# Side-chain replacements in a minibinder against bacterial HU

The starting design is an 81-residue helical minibinder modelled against HU, a bacterial DNA-binding protein. All structures and binding effects described here are computed, and none is measured.

Target sequence: MNKADLAAVIADHLGLHKKQGEDIVDALQWAVTDALARQEEVTIAGFGTFSSRVRSARMGVNPRRPSERIRVPEVLVPKFKAGKALKDALKASHRAGGSSASASVEPVSSMSPPTALPGDSPSSI

Starting design: SGSEEAEILAIIAELKRQARGVESKTIKSLLALLEEFGRGLRRYIRENAGNPGAEREIREKRSFFRRFASIIAQLIRRAKQ

Predicted starting complex, target first:
Amino acid sequence: MNKADLAAVIADHLGLHKKQGEDIVDALQWAVTDALARQEEVTIAGFGTFSSRVRSARMGVNPRRPSERIRVPEVLVPKFKAGKALKDALKASHRAGGSSASASVEPVSSMSPPTALPGDSPSSI
Amino acid sequence: SGSEEAEILAIIAELKRQARGVESKTIKSLLALLEEFGRGLRRYIRENAGNPGAEREIREKRSFFRRFASIIAQLIRRAKQ
Repeated sequence: MNKADLAAVIADHLGLHKKQGEDIVDALQWAVTDALARQEEVTIAGFGTFSSRVRSARMGVNPRRPSERIRVPEVLVPKFKAGKALKDALKASHRAGGSSASASVEPVSSMSPPTALPGDSPSSI
Repeated sequence: SGSEEAEILAIIAELKRQARGVESKTIKSLLALLEEFGRGLRRYIRENAGNPGAEREIREKRSFFRRFASIIAQLIRRAKQ
């Protein structure tokens, strides 16, 4: 799933055009990037925390010339720490048998009561 | 400029007024995201005050901000029906 696919999922969920979903994903990306560049955290409750930290300058080796030392500059690096609810959701999904995603292949009726739509089921009605 | 930042704040304040009483975690989250975007954009405007090289980017980001705000306004209207 790439950025465009994610945007389409969001747009479909909210009843929006694809372009509007793309704008939402772009806003998230920019806002998180900007905050982390300032070394501020972004916490999405129930999901996790985006953060950044400085990795100090150091001397390293030239991978092409291992006997040669090179200066590795100080750099700001991103981090993500998953929240408890996300971890619990993944555990629940895996414990339910890994095949729980296949249950979502059967679209429920969009108009009729569920009992009126045996035809949307696979051939096993 | 100061008028550009004032517009950003006014749009956010108006959306918050429109969202009063709306019980939607989605709308609340999108408003929070718009606020973060707006904060970053206002900072960028201030840091680039008097920099003609930044005018196009500021204009583009403000246009984006308004589109994002419009999406939220649309969702609020649907929620209030």

The binder faces HU with its second and third helices. On helix 2, Leu30, Leu33 and Phe37 cover a hydrophobic, helical patch formed by target Ile24, Ala27, Leu28 and Trp30. On helix 3, Phe64 and Phe68 also meet target Ala27, Arg67 forms a salt bridge with target Asp23, and Gln74 and Arg78 supply hydrogen bonds.

Each design is built on and compared with the baseline, the best design so far. Replacements are always in the binder.

## Arg43Gln

Q: Is Arg43Gln predicted to be beneficial, detrimental or neutral?

A: Neutral, so the baseline stays. On helix 2, Arg43 lies against target Arg38, a like charge. Glutamine keeps the contact without the repulsion, and the binder shifts, pairing its Arg39 with target Glu40. These seemingly helpful changes bring no net gain.

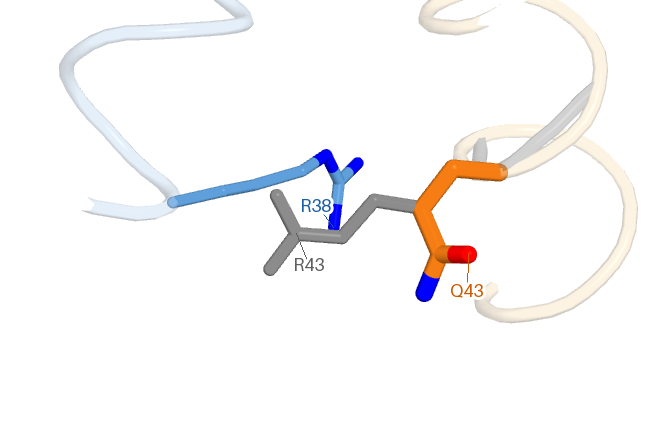
Arg43Gln beside target Arg38, with the old binder overlaid on the new pose (old side chain gray, new orange, target residues blue). The close-ups each come from a single predicted structure, whose polar contacts are dashed; the description keeps to bonds found in a majority of the models.

## Gly40Met/Gln74Glu

Q: Does Gly40Met/Gln74Glu impair predicted binding?

A: Yes, predicted binding is impaired. Gly40 on helix 2 grazes target Trp30, Asp34 and Arg38, while Gln74 on helix 3 hydrogen-bonds to target Gln20. The variant cannot be placed reliably on HU. Either the added bulk or the new charge could be responsible.

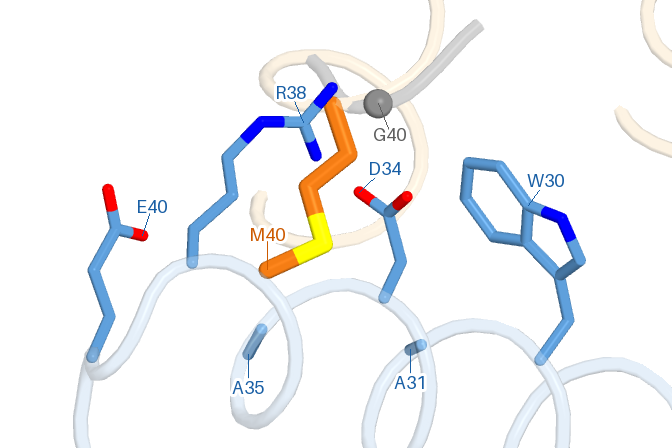
Gly40Met among target Trp30, Asp34 and Arg38.

## Phe68Val

Q: Does the Phe68Val design show enhanced computed affinity over the baseline?

A: Yes, computed affinity is enhanced, and this becomes the baseline. The phenylalanine on helix 3 rests on target Ala27, whereas valine meets target Asp23. The binder shifts, and its Ile71 now reaches target Ile24. A smaller side chain may let the helices fit together more closely.

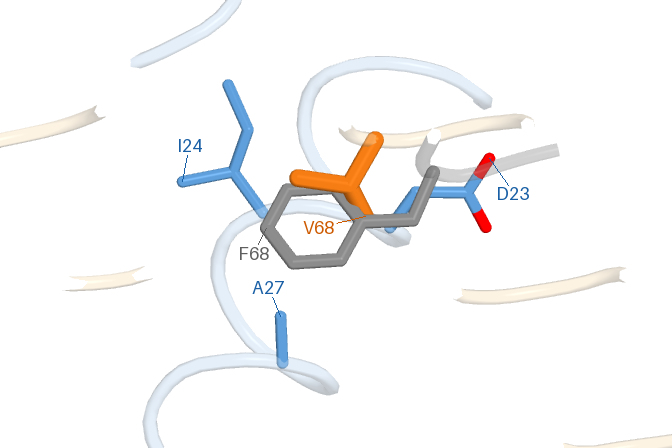
Phe68Val with target Asp23, Ile24 and Ala27.

## Thr26Leu

Q: If the binder carries Thr26Leu, is binding expected to get stronger?

A: No, it is expected to weaken. Thr26 on helix 2 sits against target Leu14, and with leucine no dependable binding arrangement emerges. Despite the hydrophobic neighbor, this site may suit a short or polar side chain.

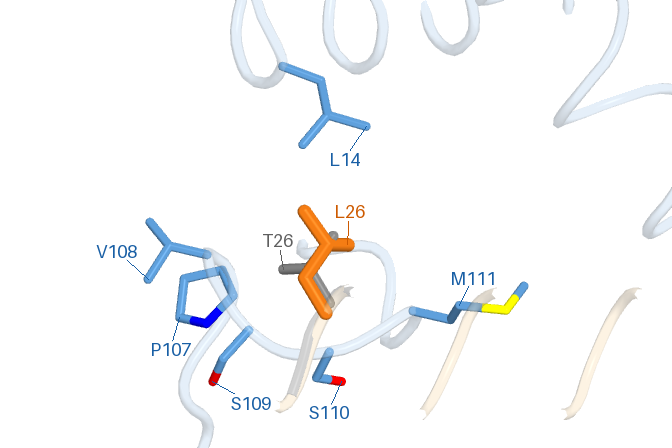
Thr26Leu overlaid on the earlier pose, near target Leu14 and Pro107 to Met111.

## Arg78Val

Q: Which is predicted to bind more tightly, the Arg78Val design or the baseline?

A: The baseline. Arg78 on helix 3 hydrogen-bonds to the backbone of target Leu14 and Gly15. A valine side chain cannot make these bonds, and the variant's placement is uncertain, so they may help anchor this particular baseline.

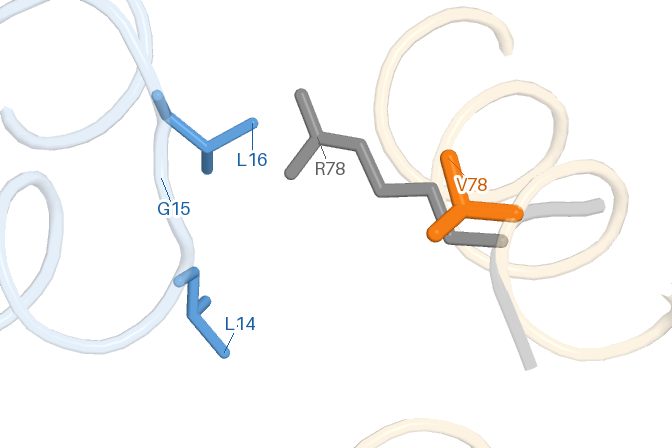
Arg78Val beside target Leu14, Gly15 and Leu16.

## Leu75Lys

Q: Which label fits the predicted effect of Leu75Lys: beneficial, detrimental or neutral?

A: Detrimental, by a wide margin. Leu75 on helix 3 makes a hydrophobic contact with target Leu14. The lysine variant has no trustworthy pose, plausibly because a charge is costly to place against this nonpolar surface.

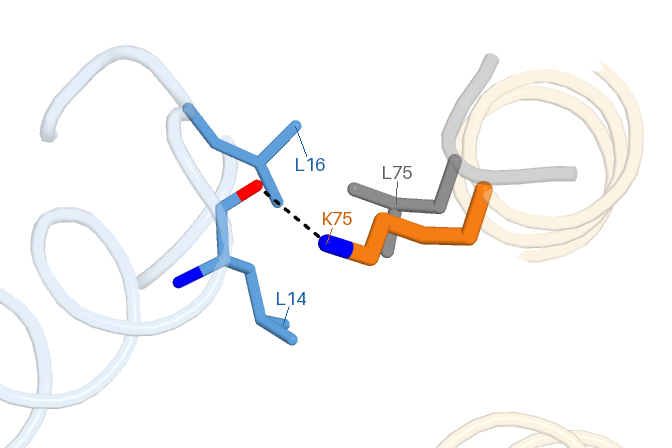
Leu75Lys with target Leu14 and Leu16.

## Glu36Met

Q: Does Glu36Met impair modelled binding?

A: No, modelled binding improves greatly, and this becomes the baseline. Glu36 on helix 2 contacts target Ala31. Methionine keeps that contact and extends to target Val42 and Ala116. A flexible, uncharged chain probably suits these nonpolar surroundings better than a carboxylate, which prefers water.

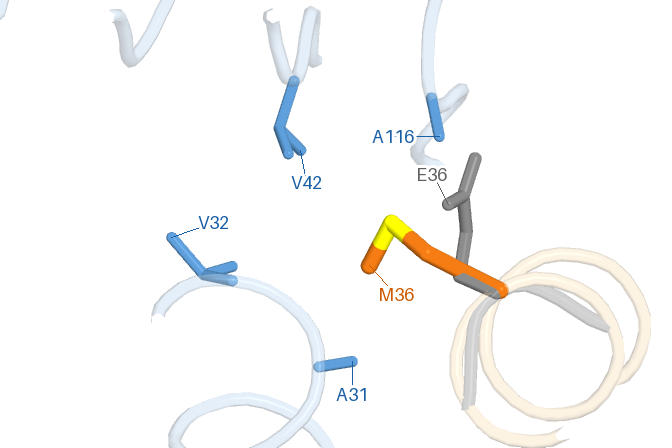
Glu36Met among target Ala31, Val32, Val42 and Ala116, with the old binder overlaid on the new pose.

## Arg43Lys/Ile71Met

Q: Does the Arg43Lys/Ile71Met design show enhanced predicted affinity?

A: No, predicted affinity is sharply diminished. In this baseline, binder Arg43 forms salt bridges with target Asp34 and Glu40. Lysine loses them while still touching target Arg38. On helix 3, methionine retains isoleucine's contacts with target Leu16, Gln20 and Ile24, but the pose moves and binder Val68 leaves target Asp23. Both replacements look conservative, and neither can be blamed alone.

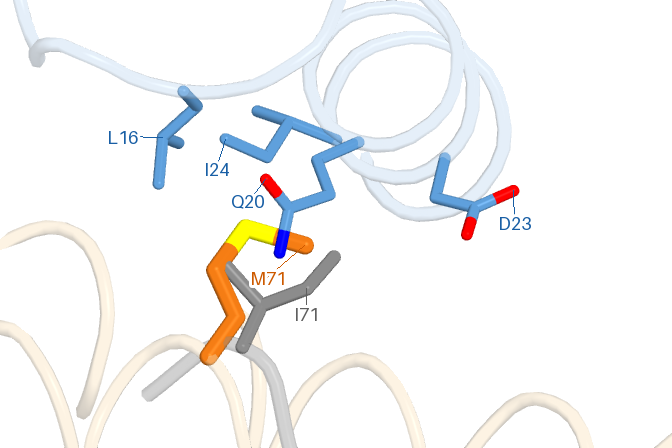
Ile71Met with target Leu16, Gln20, Asp23 and Ile24.

## Arg67Glu

Q: With Arg67Glu, is binding expected to get stronger?

A: No, it is expected to weaken. Reversing this charge on helix 3 trades a salt bridge with target Asp23 for one with target Lys19, leaving the glutamate near the negative aspartate. Binder Val68 gains contact with target Ala27, while binder Ile71 loses target Ile24. Repulsion and lost packing may outweigh the new contacts.

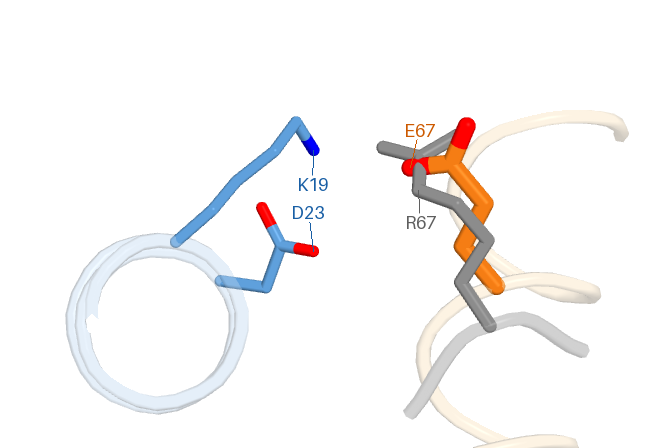
Arg67Glu near target Lys19 and Asp23.

## Arg43Asn/Arg78Leu

Q: Which is computed to bind more tightly, Arg43Asn/Arg78Leu or the baseline?

A: Neither; they look equivalent, and the baseline stays. Binder Asn43 touches target Arg38 but lacks the salt bridges to target Asp34 and Glu40. Binder Leu78 gives up the backbone hydrogen bonds and finds no lasting partner. The contacts do not explain this tolerance, but neither arginine appears indispensable here.

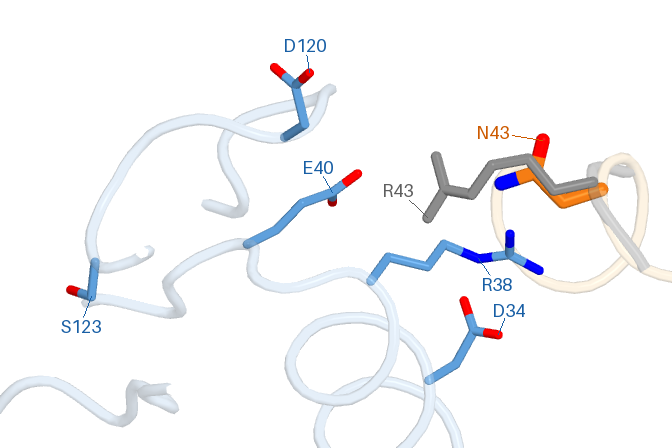
Arg43Asn with target Asp34, Arg38 and Glu40.

## Leu33Lys

Q: Is the predicted effect of Leu33Lys beneficial, detrimental or neutral?

A: Strongly detrimental. Leu33 on helix 2 nestles against target Ala27 and Leu28, and with lysine the binder finds no convincing position. Burying a charge in the middle of the hydrophobic patch is the likely cost.

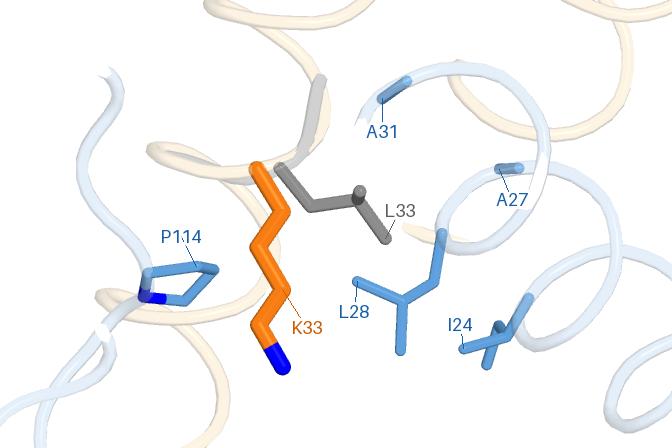
Leu33Lys overlaid on the earlier pose, among target Ile24, Ala27, Leu28 and Ala31.

## Leu41Tyr/Phe64Tyr

Q: Does Leu41Tyr/Phe64Tyr impair predicted binding?

A: No, predicted binding is about the same, and the baseline stays. Either residue at position 41 on helix 2 only brushes target Trp30. On helix 3, Phe64 spans target Asp23, Asp26 and Ala27, while tyrosine keeps only Asp26. Target Asp23 gains packing from binder Arg67 and loses it from binder Val68, so the changes may partly offset each other.

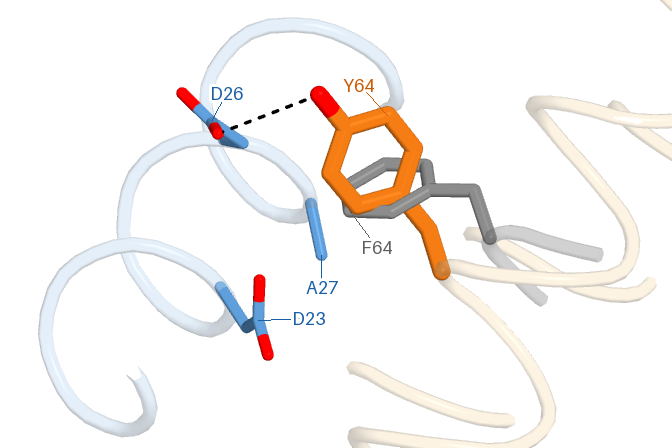
Phe64Tyr with target Asp23, Asp26 and Ala27.

## Phe37Tyr/Phe64Leu

Q: Does the Phe37Tyr/Phe64Leu design show enhanced modelled affinity?

A: Yes, modelled affinity is enhanced, and both replacements enter the baseline. On helix 2, Tyr37 keeps the ring's contacts with target Ala27 and Trp30 and adds target Ala31. Binder Leu64 covers the same target residues as phenylalanine, so a ring seems unnecessary there, and binder Arg67 now also packs against target Asp23. The fit may be closer, but the credit belongs to the pair.

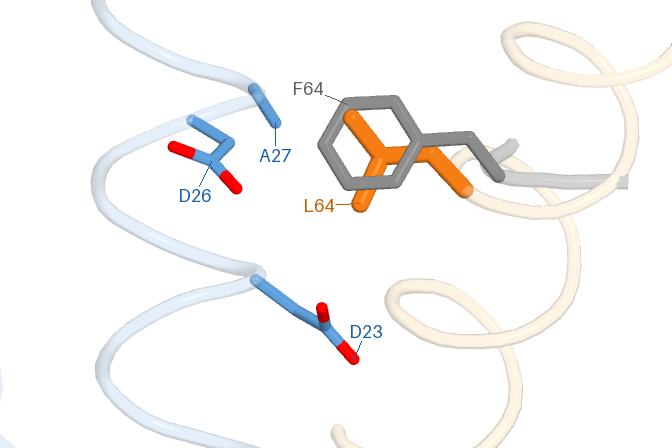
Phe64Leu with target Asp23, Asp26 and Ala27.

## Leu41Val/Tyr44Gln

Q: If the binder carries Leu41Val/Tyr44Gln, does predicted binding get stronger?

A: No, it is predicted to stay about the same, and the baseline is kept. On helix 2, Leu41 skims target Trp30 and Tyr44 skims target Arg38. Both new residues settle against that tryptophan, suggesting that extra contact at this edge adds little.

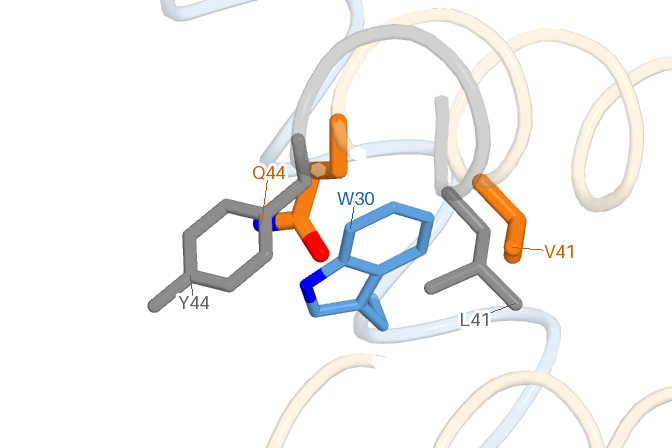
Tyr44Gln and Leu41Val beside target Trp30.

## Glu47Trp/Leu75Trp

Q: Which is predicted to bind more tightly, Glu47Trp/Leu75Trp or the baseline?

A: The baseline. Glu47 on helix 2 forms a salt bridge with target Arg38, whereas tryptophan makes no stable contact. Binder Leu75 only lightly touches target Leu14 and Leu16 in this baseline. Its replacement presses on target Leu14, but binder Thr26 loses that same partner. Either loss could contribute.

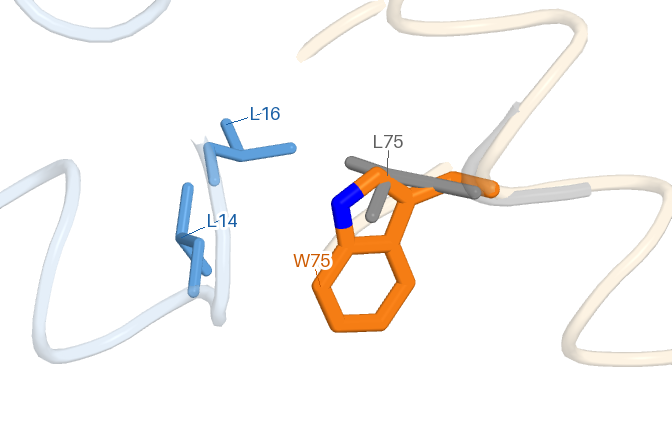
Leu75Trp with target Leu14 and Leu16.

## Gly40Tyr/Val68His

Q: Is Gly40Tyr/Val68His computed to be beneficial, detrimental or neutral?

A: Severely detrimental. Where glycine makes only glancing contact, binder Tyr40 lies against target Trp30, Ala31 and Ala35. Binder His68 loses valine's contact with target Asp23 and scarcely reaches target Ala27. The pose shifts, and binder Leu33 parts from that alanine. Bulk at either position may pry the central contacts apart.

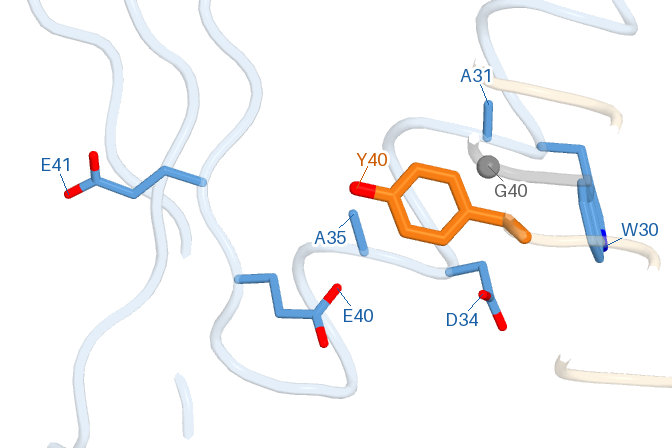
Gly40Tyr among target Trp30, Ala31, Asp34 and Ala35.

## Lys28Val

Q: Does Lys28Val impair predicted binding?

A: No, predicted binding is essentially unchanged, and the baseline stays. Lys28 on helix 2 only grazes target Pro113, and valine has no persistent partner, as expected of a peripheral position.

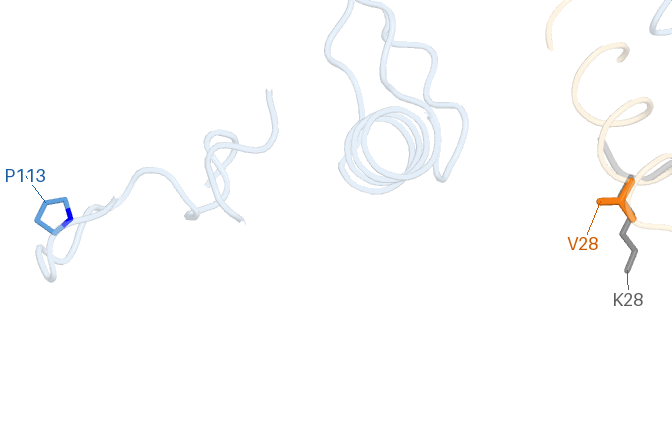
Lys28Val near target Pro113.

## Thr26Trp/Arg67Trp

Q: Does the Thr26Trp/Arg67Trp design show enhanced computed affinity?

A: No, computed affinity is greatly diminished. Binder Trp26 keeps threonine's contact with target Leu14, adds target Ile10 and His13, and hydrogen-bonds to the histidine. Binder Trp67, however, loses the salt bridge to target Asp23 and hardly touches it. The lost charge pair, the bulk at position 26, or both may outweigh the added contacts.

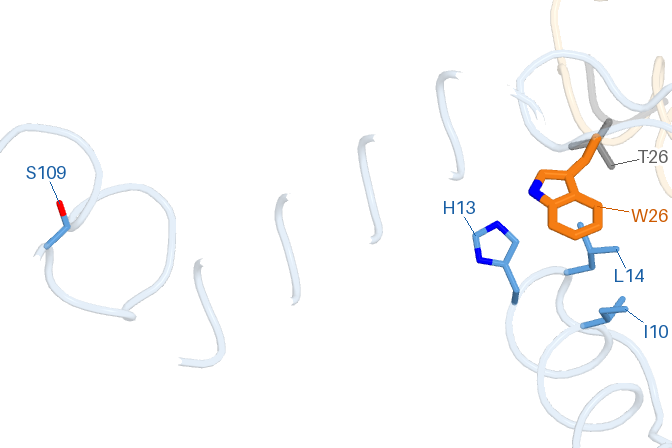
Thr26Trp with target Ile10, His13, Leu14 and Ser109.

## What HU wants from a binder

The best design carries Glu36Met/Phe37Tyr/Phe64Leu/Phe68Val. It is predicted to bind far better than the start, with a confidently modelled interface.

Final design: SGSEEAEILAIIAELKRQARGVESKTIKSLLALLEMYGRGLRRYIRENAGNPGAEREIREKRSLFRRVASIIAQLIRRAKQ

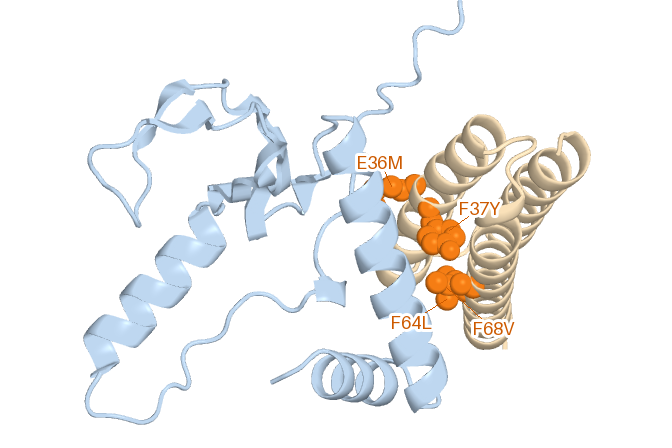
The whole final complex, with the target pale blue, the binder pale orange and side chains that differ from the start as orange spheres.

The predictions favor a hydrophobic stripe on binder helix 2, with Leu30, Leu33, Met36 and an aromatic residue at 37 covering the target helix from Ile24 to Ala31. Methionine at 36, which also reaches target Val42, gives the clearest gain. On helix 3, they favor the aliphatic set Leu64, Val68 and Ile71, together with a positive Arg67 facing target Asp23.

Around this core, binder Thr26 meets target Leu14, and binder Glu47, Gln74 and Arg78 make polar contacts. The first two of these polar residues are never varied alone, and the value of Arg78 seems to depend on context. Binder positions 28, 41 and 44 tolerate the replacements tried, and 43 can accept a neutral amide.

The predictions argue against lysine at binder positions 33 and 75, a negative charge at 67 and larger hydrophobic residues at 26. Large rings at 68 also look unfavorable, as does bulk at Gly40, although the evidence for position 40 comes only from paired replacements.